Side-chain swaps in a minibinder against a DUF6270 domain

The surface that the binder came to cover is a mixture of helices, strands and loops, with many hydrophobic side chains and several arginines. It belongs to a DUF6270 domain-containing protein from Phenylobacterium sp., and the binder was a 63-residue miniprotein. All structures, and all verdicts on whether binding rose, fell or held, were computed rather than measured.

Target sequence: MAKVAIIGSCITRDIWPILEEPTPELLYLSRTSLPSLVAPPVVGLEPIADQPQGGISRSQRNSVLADLQKTAMEALVAYRPTHIILDFIDERYDLLQAGDALITHSWDLQESGYLGQPWAAGARRIPRTSDEAKTLWRAAAPAFVEALRTRGLLEARIIL

Starting binder sequence: RFYFVVLNDMSLDERVDVMEEYRLDEDEFFDELEDDDDDDDDDIRKMMKEYARKIKKDIKEFQ

Backbone model:
Amino acid sequence: MAKVAIIGSCITRDIWPILEEPTPELLYLSRTSLPSLVAPPVVGLEPIADQPQGGISRSQRNSVLADLQKTAMEALVAYRPTHIILDFIDERYDLLQAGDALITHSWDLQESGYLGQPWAAGARRIPRTSDEAKTLWRAAAPAFVEALRTRGLLEARIIL
Amino acid sequence: RFYFVVLNDMSLDERVDVMEEYRLDEDEFFDELEDDDDDDDDDIRKMMKEYARKIKKDIKEFQ
């Protein structure tokens, strides 16, 4: 029984539609870059109303919330995928630093309303092209693989 | 850009090396798309279908 997780974009999720087949149940994790995914969660995050601010969908809001709370790895552990597909599209975004947290500065985050909360007031943008961002990514890649290893997820087929 | 690479049976360091190489290719590909070049949409679609078929086959053979 294959259980597929995707960390990436709707382009990768469209594998089944492009073959004109029904999309199976998937664990779809998006709007989370690797340095953000392995970083500590935001401290002081407050709830917002069920209806998303700025017109983003509930799915988009849930992806933003998961990136802020750092729930991606726990979701993978709970799902126990047989296949993990990565496409690294979210590495195109800048990072925000807020305290100890790193956050994916996605377009969805900017439309979400979360950046109006007090924790975001002192956040520092780290441009994706900067040496600092590249250093953070180089550290994040081994941290991500090690997190998969310690959680027993490296038995899954990891596909790029 | 249209890799199909399975990281199983690789060491931790090798997996990281492959991930870094893939990320660098993705950055270069994304920059080329922004050049507003009308490259072959049909060729890109064919490559995506081939990638999708490889993944589907891999998933089927697992079961």

The first mutant swapped binder Tyr22 to Met and Asp58 to Gln. Neither old residue had known partners, because the starting design could not be placed reliably on the target. Predicted affinity came out even with the start. The position of the binder remained uncertain, and neither swap was kept.

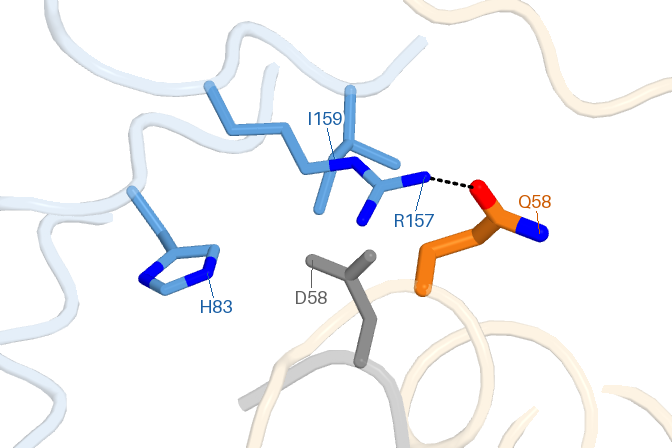
Asp58 to Gln near target His83, Arg157 and Ile159, with the old side chain gray, the new one orange and target residues blue. Throughout, dashed lines are the polar contacts of just the one model drawn; the text goes by what most predictions agree on, which may be fewer bonds.

Tyr22 to Met, in the binder's first helix, was then tried alone, again with no dependable contacts to start from. Predicted binding was unaltered. Trading an aromatic ring for a long, flexible side chain still produced no settled complex.

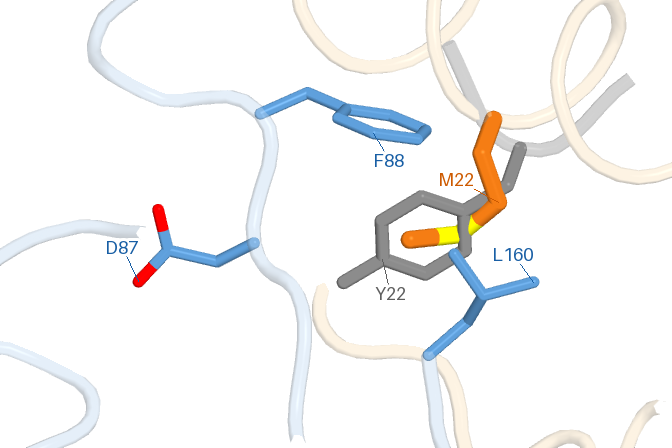
Tyr22 to Met beside target Asp87, Phe88 and Leu160.

The same unplaced residue was next swapped from Tyr22 to Ser. Binding was predicted to be greatly enhanced, and this became the best design so far. The binder now sat in a defined position, with Ser22 against target Phe88. Since neither Tyr nor Met had allowed this, the helix probably needed a small side chain here to approach the target.

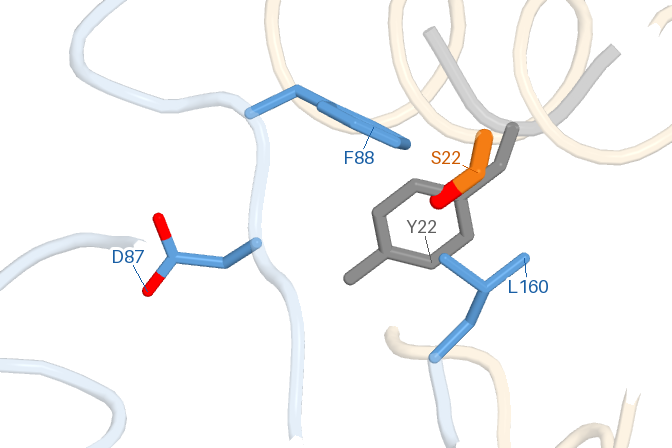
Tyr22 to Ser beside target Asp87, Phe88 and Leu160.

Met48 to Tyr changed a second-helix residue that rested on target Ile11 and Ile18. This mutant was expected to bind more weakly than the best design so far. Tyr48 kept both partners and hydrogen-bonded to the Ile11 backbone, but binder Asp27 and Asp31 lost their salt bridges to target Arg92. The ring may have shifted the binder, buying a local bond at a distant cost.

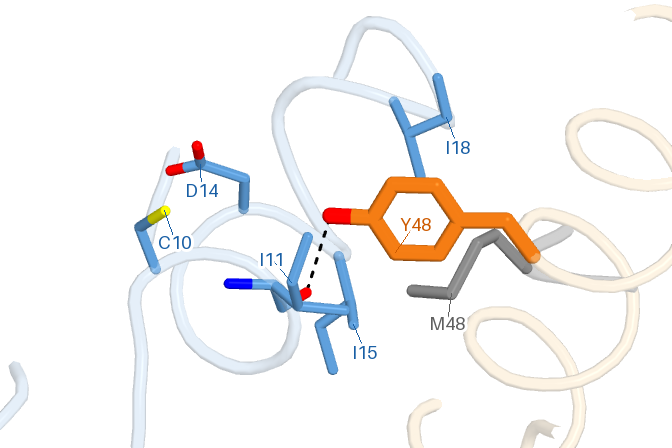
Met48 to Tyr near target Ile11, Ile15 and Ile18.

The next mutant combined Met19 to Phe, Glu20 to Lys and Lys56 to Asp. Met19 had lain against target Phe88, Ala141 and Val145, Glu20 had touched Trp137 and paired with Arg138, and Lys56 had touched Leu19 and paired with Glu21. Predicted affinity fell behind, and the binder no longer had a reliable placement. Both charge reversals would turn attraction into repulsion, and Phe might crowd its site, but these effects could not be separated.

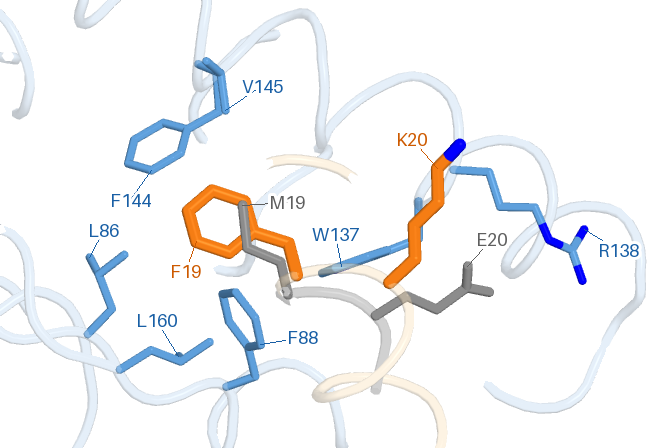
Met19 to Phe and Glu20 to Lys near target Phe88, Trp137, Arg138 and Val145.

Arg15 to Gln altered a first-helix residue that only grazed target Val145 and Leu154. Modelled binding was unchanged, and the swap was set aside. Gln15 still brushed Val145, suggesting a peripheral position where the positive charge mattered little.

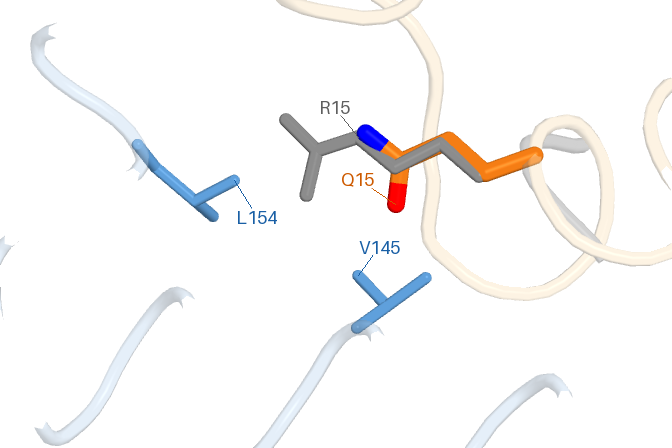
Arg15 to Gln beside target Val145 and Leu154.

Lys56 to Ile replaced the second-helix lysine that touched target Leu19 and formed a salt bridge with Glu21. Binding was predicted to hold, and Lys56 stayed for the time being. The isoleucine turned to target Ile15 and Trp16, while binder Tyr51 exchanged its hold on target Leu160 for a hydrogen bond to Thr12. New hydrophobic contact apparently offset the lost ion pair.

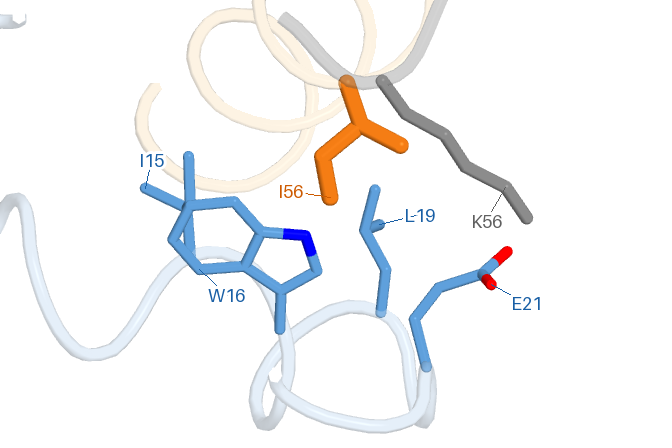
Lys56 to Ile among target Ile15, Trp16, Leu19 and Glu21.

Val6 to Ile, Ser22 to Asp and Phe30 to Glu came together. Val6, in the binder's N-terminal loop, had touched target Arg157, Ser22 had met Phe88, and Phe30 had covered Ile11, Ile89 and Arg92. The mutant was expected to bind far more weakly, and its position became uncertain. Placing two carboxylates against largely hydrophobic surface was a plausible cause, although no swap was tested separately.

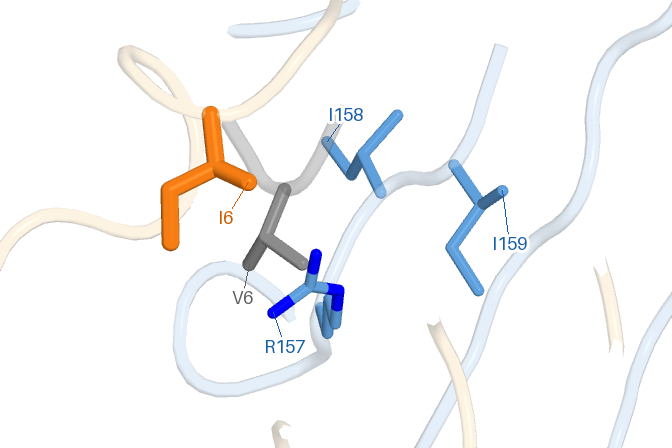
Val6 to Ile beside target Arg157, Ile158 and Ile159.

Another mutant carried Tyr3 to Arg, Leu7 to Gly and Glu20 to Leu. Tyr3 had skimmed target Leu160, Leu7 had touched Ile158 and Leu160 and bonded backbone to backbone with Ile158, and Glu20 had met Trp137 and Arg138. Predicted affinity came out behind. Arg3 remained marginal, Gly7 made no lasting contact, and the loop's backbone bonds slipped to binder Phe4 and Val6. Leu20 kept its neighbours but could not form the salt bridge. Either that loss or the loosened loop could have been responsible.

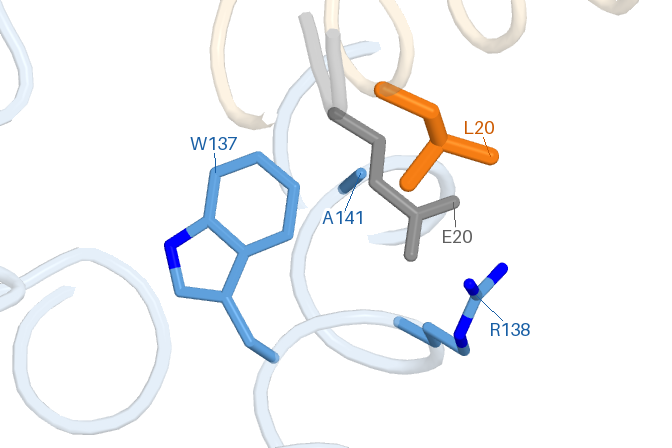
Glu20 to Leu beside target Trp137, Arg138 and Ala141.

Val18 to Asn changed a first-helix residue in only glancing contact with target Leu160. Computed binding was reduced. Asn18 touched Leu160 just as lightly, so the local contacts offered no explanation. Asparagine is a poor helix former and may have unsettled the binder, whose Asn8 and Met19 lost contacts with target Leu154 and Val145, respectively.

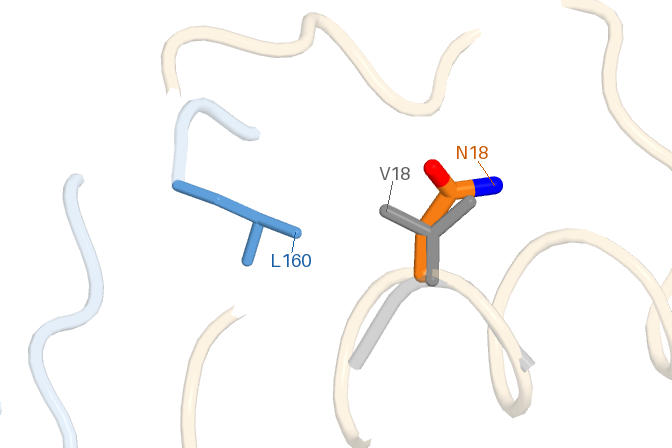
Val18 to Asn beside target Leu160.

Phe30 to Ile removed the first-helix ring that spanned target Ile11, Ile89 and Arg92. Predicted binding dropped. Ile30 no longer reached Ile11, and binder Asp27 lost its salt bridges to target Arg92 and Arg128. Hydrophobic character alone was evidently not enough, and the branched shape may have fitted poorly.

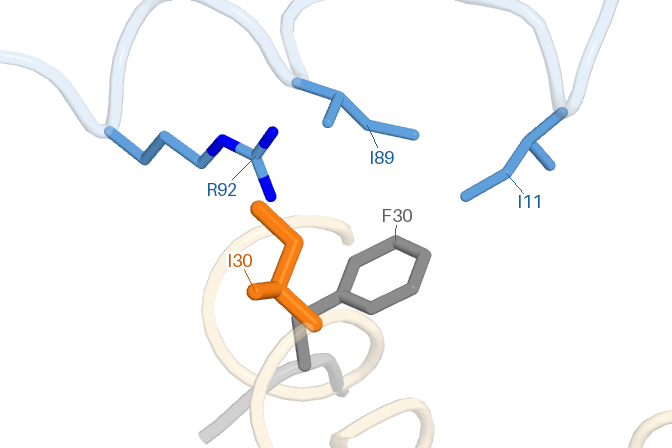
Phe30 to Ile among target Ile11, Ile89 and Arg92.

Ala52 to Trp and Asp58 to Tyr both enlarged second-helix residues. Ala52 had nestled against target Ile15 and Leu19, and Asp58 had formed a salt bridge with Arg157. The mutant was expected to bind more weakly. Trp52 reached target Ile11 and Ile18 as well, but binder Met48 lost those same partners. Tyr58 added target His83 and Ile159 while trading the salt bridge for a hydrogen bond. The larger rings seemed partly to displace existing interactions.

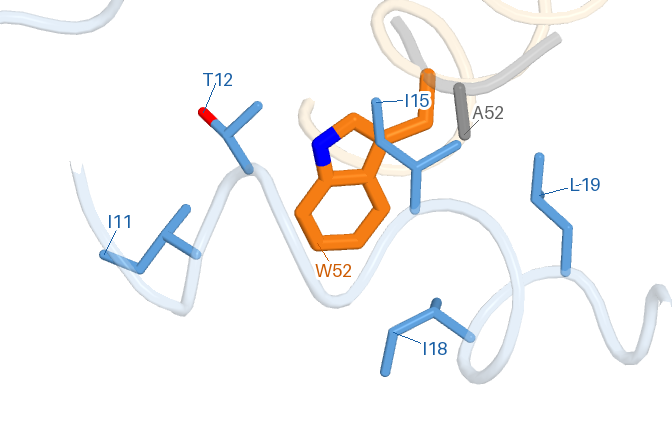
Ala52 to Trp near target Ile11, Ile15, Ile18 and Leu19.

Asp27 to Glu was paired with Gln63 to Ile. Asp27 had formed salt bridges with target Arg92 and Arg128, and the terminal Gln63 had hardly reached Met1 and Ala2. Predicted affinity came out behind. Ile63 settled against target Met1, but Glu27 held only Arg128, and binder Asp31 lost both arginines. The longer acid may have upset this network despite its identical charge, though it was never tested alone.

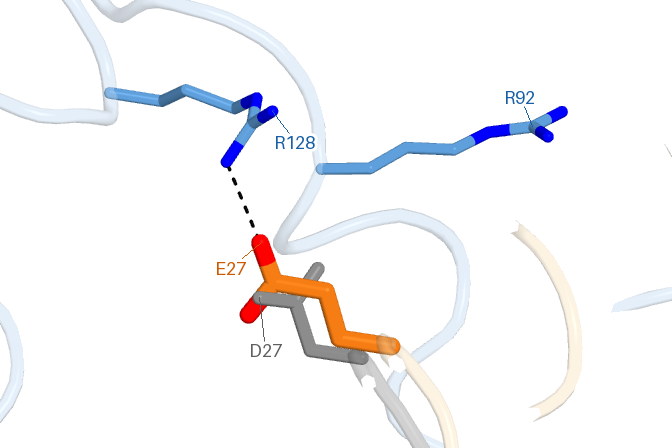
Asp27 to Glu beside target Arg92 and Arg128.

Arg23 to Leu, Met48 to Tyr and Tyr51 to Arg followed. Arg23 had lain along target Phe88, Glu91 and Trp137, Met48 on Ile11 and Ile18, and Tyr51 on Ile15 and Leu160. Modelled binding was unaltered, and none was kept. Leu23 preserved its partners, Tyr48 retained only Ile11, and Arg51 hydrogen-bonded to target Thr12 and the Leu86 backbone. Since Tyr48 alone had been unfavorable, the other swaps may have compensated for it.

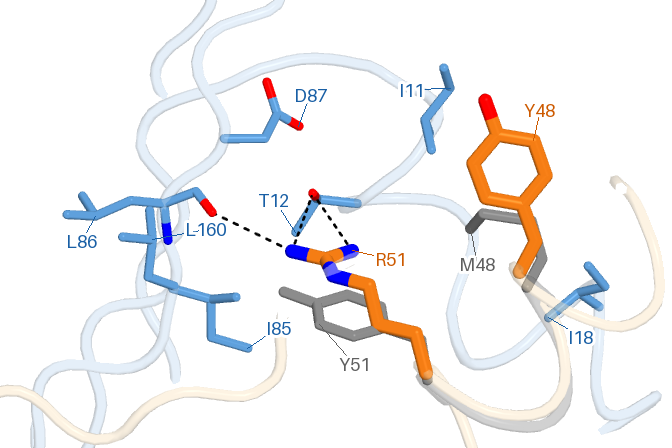
Tyr51 to Arg and Met48 to Tyr near target Ile11, Thr12, Ile18 and Leu86.

Val5 to Ala was combined with Lys56 to Ile. Val5 had made a backbone hydrogen bond with target Leu160, and Lys56 had met Leu19 and Glu21. Binding was predicted to be enhanced, making this the best design so far. Ala5 kept the bond and also nestled against Leu160, while Ile56 again found target Ile15 and Trp16. Because Ile56 alone had been neutral, the gain pointed to Ala5, at least in this pairing. Its small size perhaps let the loop lie closer.

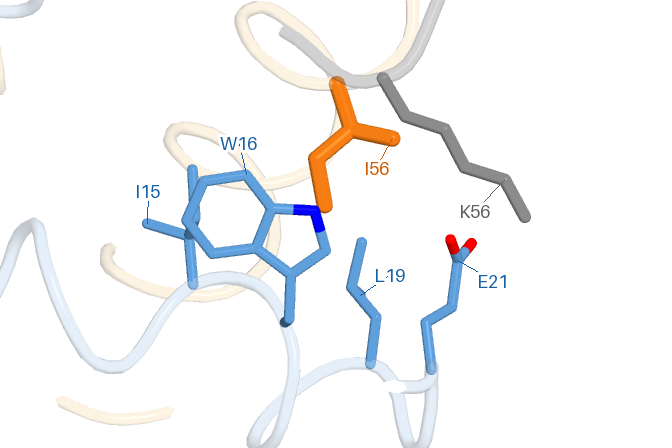
Lys56 to Ile among target Ile15, Trp16, Leu19 and Glu21.

Phe30 to Asn came with Lys49 to Arg. Phe30 still covered target Ile11, Ile89 and Arg92, and Lys49 leaned on Ile18 and Leu19. The mutant was expected to bind more weakly. Arg49 added a hydrogen bond to the Ile18 backbone, but Asn30 scarcely reached Ile89 and Arg92, and binder Asp27 and Asp31 let go of Arg92. In this setting, the ring's contacts apparently went unreplaced.

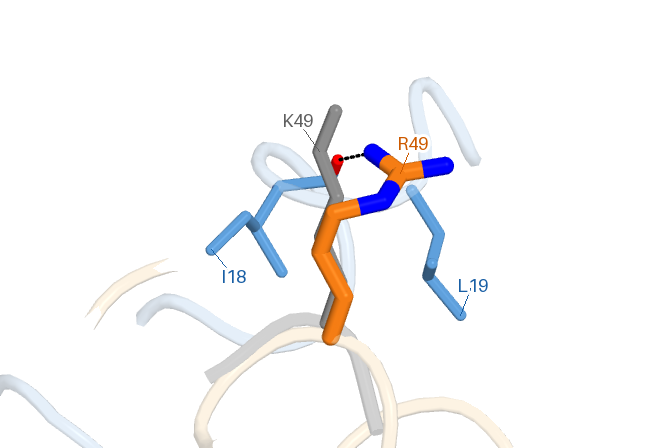
Lys49 to Arg beside target Ile18 and Leu19.

Glu26 to Ala removed a first-helix acid that hydrogen-bonded to the backbone of target Phe88 but sat close to the like-charged Asp87. Predicted affinity came out ahead, giving a new best design so far. Ala26 touched both only lightly, and the loop lost backbone bonds from binder Ala5 and Leu7. Relief of charge repulsion probably outweighed the lost bonds, helped by alanine's preference for helices.

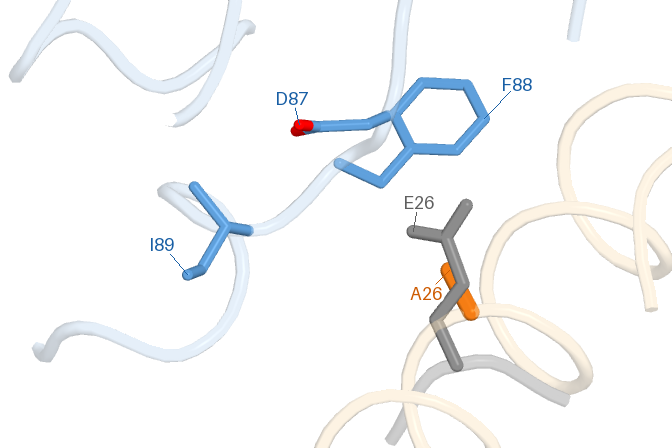
Glu26 to Ala near target Asp87, Phe88 and Ile89.

Arg23 to Leu, Phe30 to Asn and Phe62 to His were then combined. Arg23 had touched target Phe88, Glu91 and Trp137, Phe30 had covered Ile11, Asp87, Ile89 and Arg92, and Phe62, near the binder's C-terminus, had met His83 and Arg157. Computed binding was enhanced, and all three were carried forward. Leu23 kept the same neighbours, Asn30 hydrogen-bonded to the target's Ile89 backbone, and His62 added a hydrogen bond to Arg157. The loop's backbone bonds returned, although the salt bridges from binder Asp27 and Asp31 to target Arg92 disappeared. Removing Glu26 may have let Asn30 sit better than before, but no single swap could be credited.

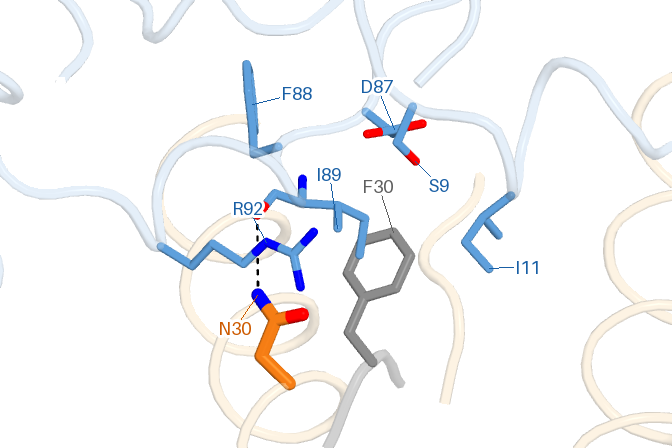
Phe30 to Asn near target Asp87, Phe88, Ile89 and Arg92.

Arg15 to Gln was tried on this new background, where the arginine rested against target Val145. Binding was predicted to be maintained, and Arg15 stayed. Gln15 made only faint contact with Val145, again suggesting that little depended on this side chain.

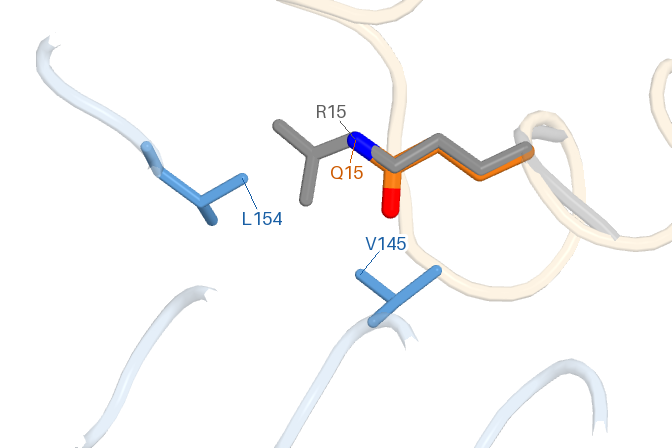
Arg15 to Gln beside target Val145 and Leu154.

The best design overall thus carried Val5 to Ala, Tyr22 to Ser, Arg23 to Leu, Glu26 to Ala, Phe30 to Asn, Lys56 to Ile and Phe62 to His. It had a confidently modelled interface and was predicted to bind far better than the start.

Final binder sequence: RFYFAVLNDMSLDERVDVMEESLLDADEFNDELEDDDDDDDDDIRKMMKEYARKIIKDIKEHQ

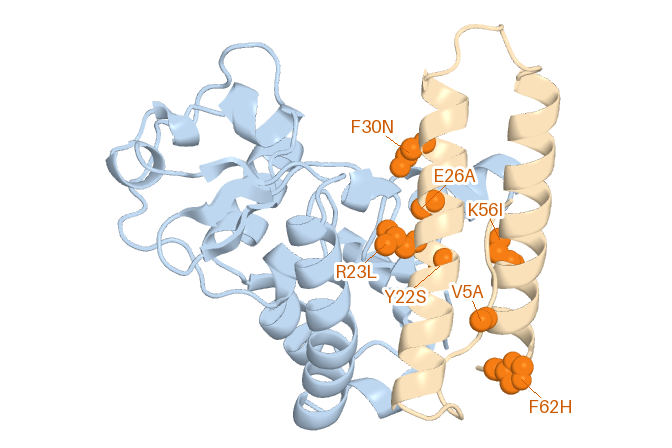
The final complex, with the target pale blue, the binder pale orange and side chains that differ from the start as orange spheres.

The predictions favored a binder that held this target in three places. In the N-terminal loop, a small Ala5, a hydrophobic Leu7 and a polar Asn8 supplied hydrogen bonds to the target's backbone between Leu154 and Leu160. The first helix needed small, uncharged residues at 22 and 26, facing target Asp87 and Phe88, with Met19 and Leu23 providing hydrophobic cover and Glu20 pairing with target Arg138. The second helix laid Met48, Tyr51, a small Ala52, Ile55 and Ile56 over the patch around target Ile11, Ile15, Ile18 and Leu19, while binder Asp58 and His62 engaged target Arg157.

The predictions disfavored bulk at binder position 22, an acid beside target Asp87, and Asn at binder position 18. Mutants that reversed paired charges, put Gly at 7 or added large rings at 48 or 52 also brought no gain, though most carried other swaps. Position 30 depended on its surroundings: Phe was preferred to Ile, and Asn was favored only in a design where it bonded to the target's backbone.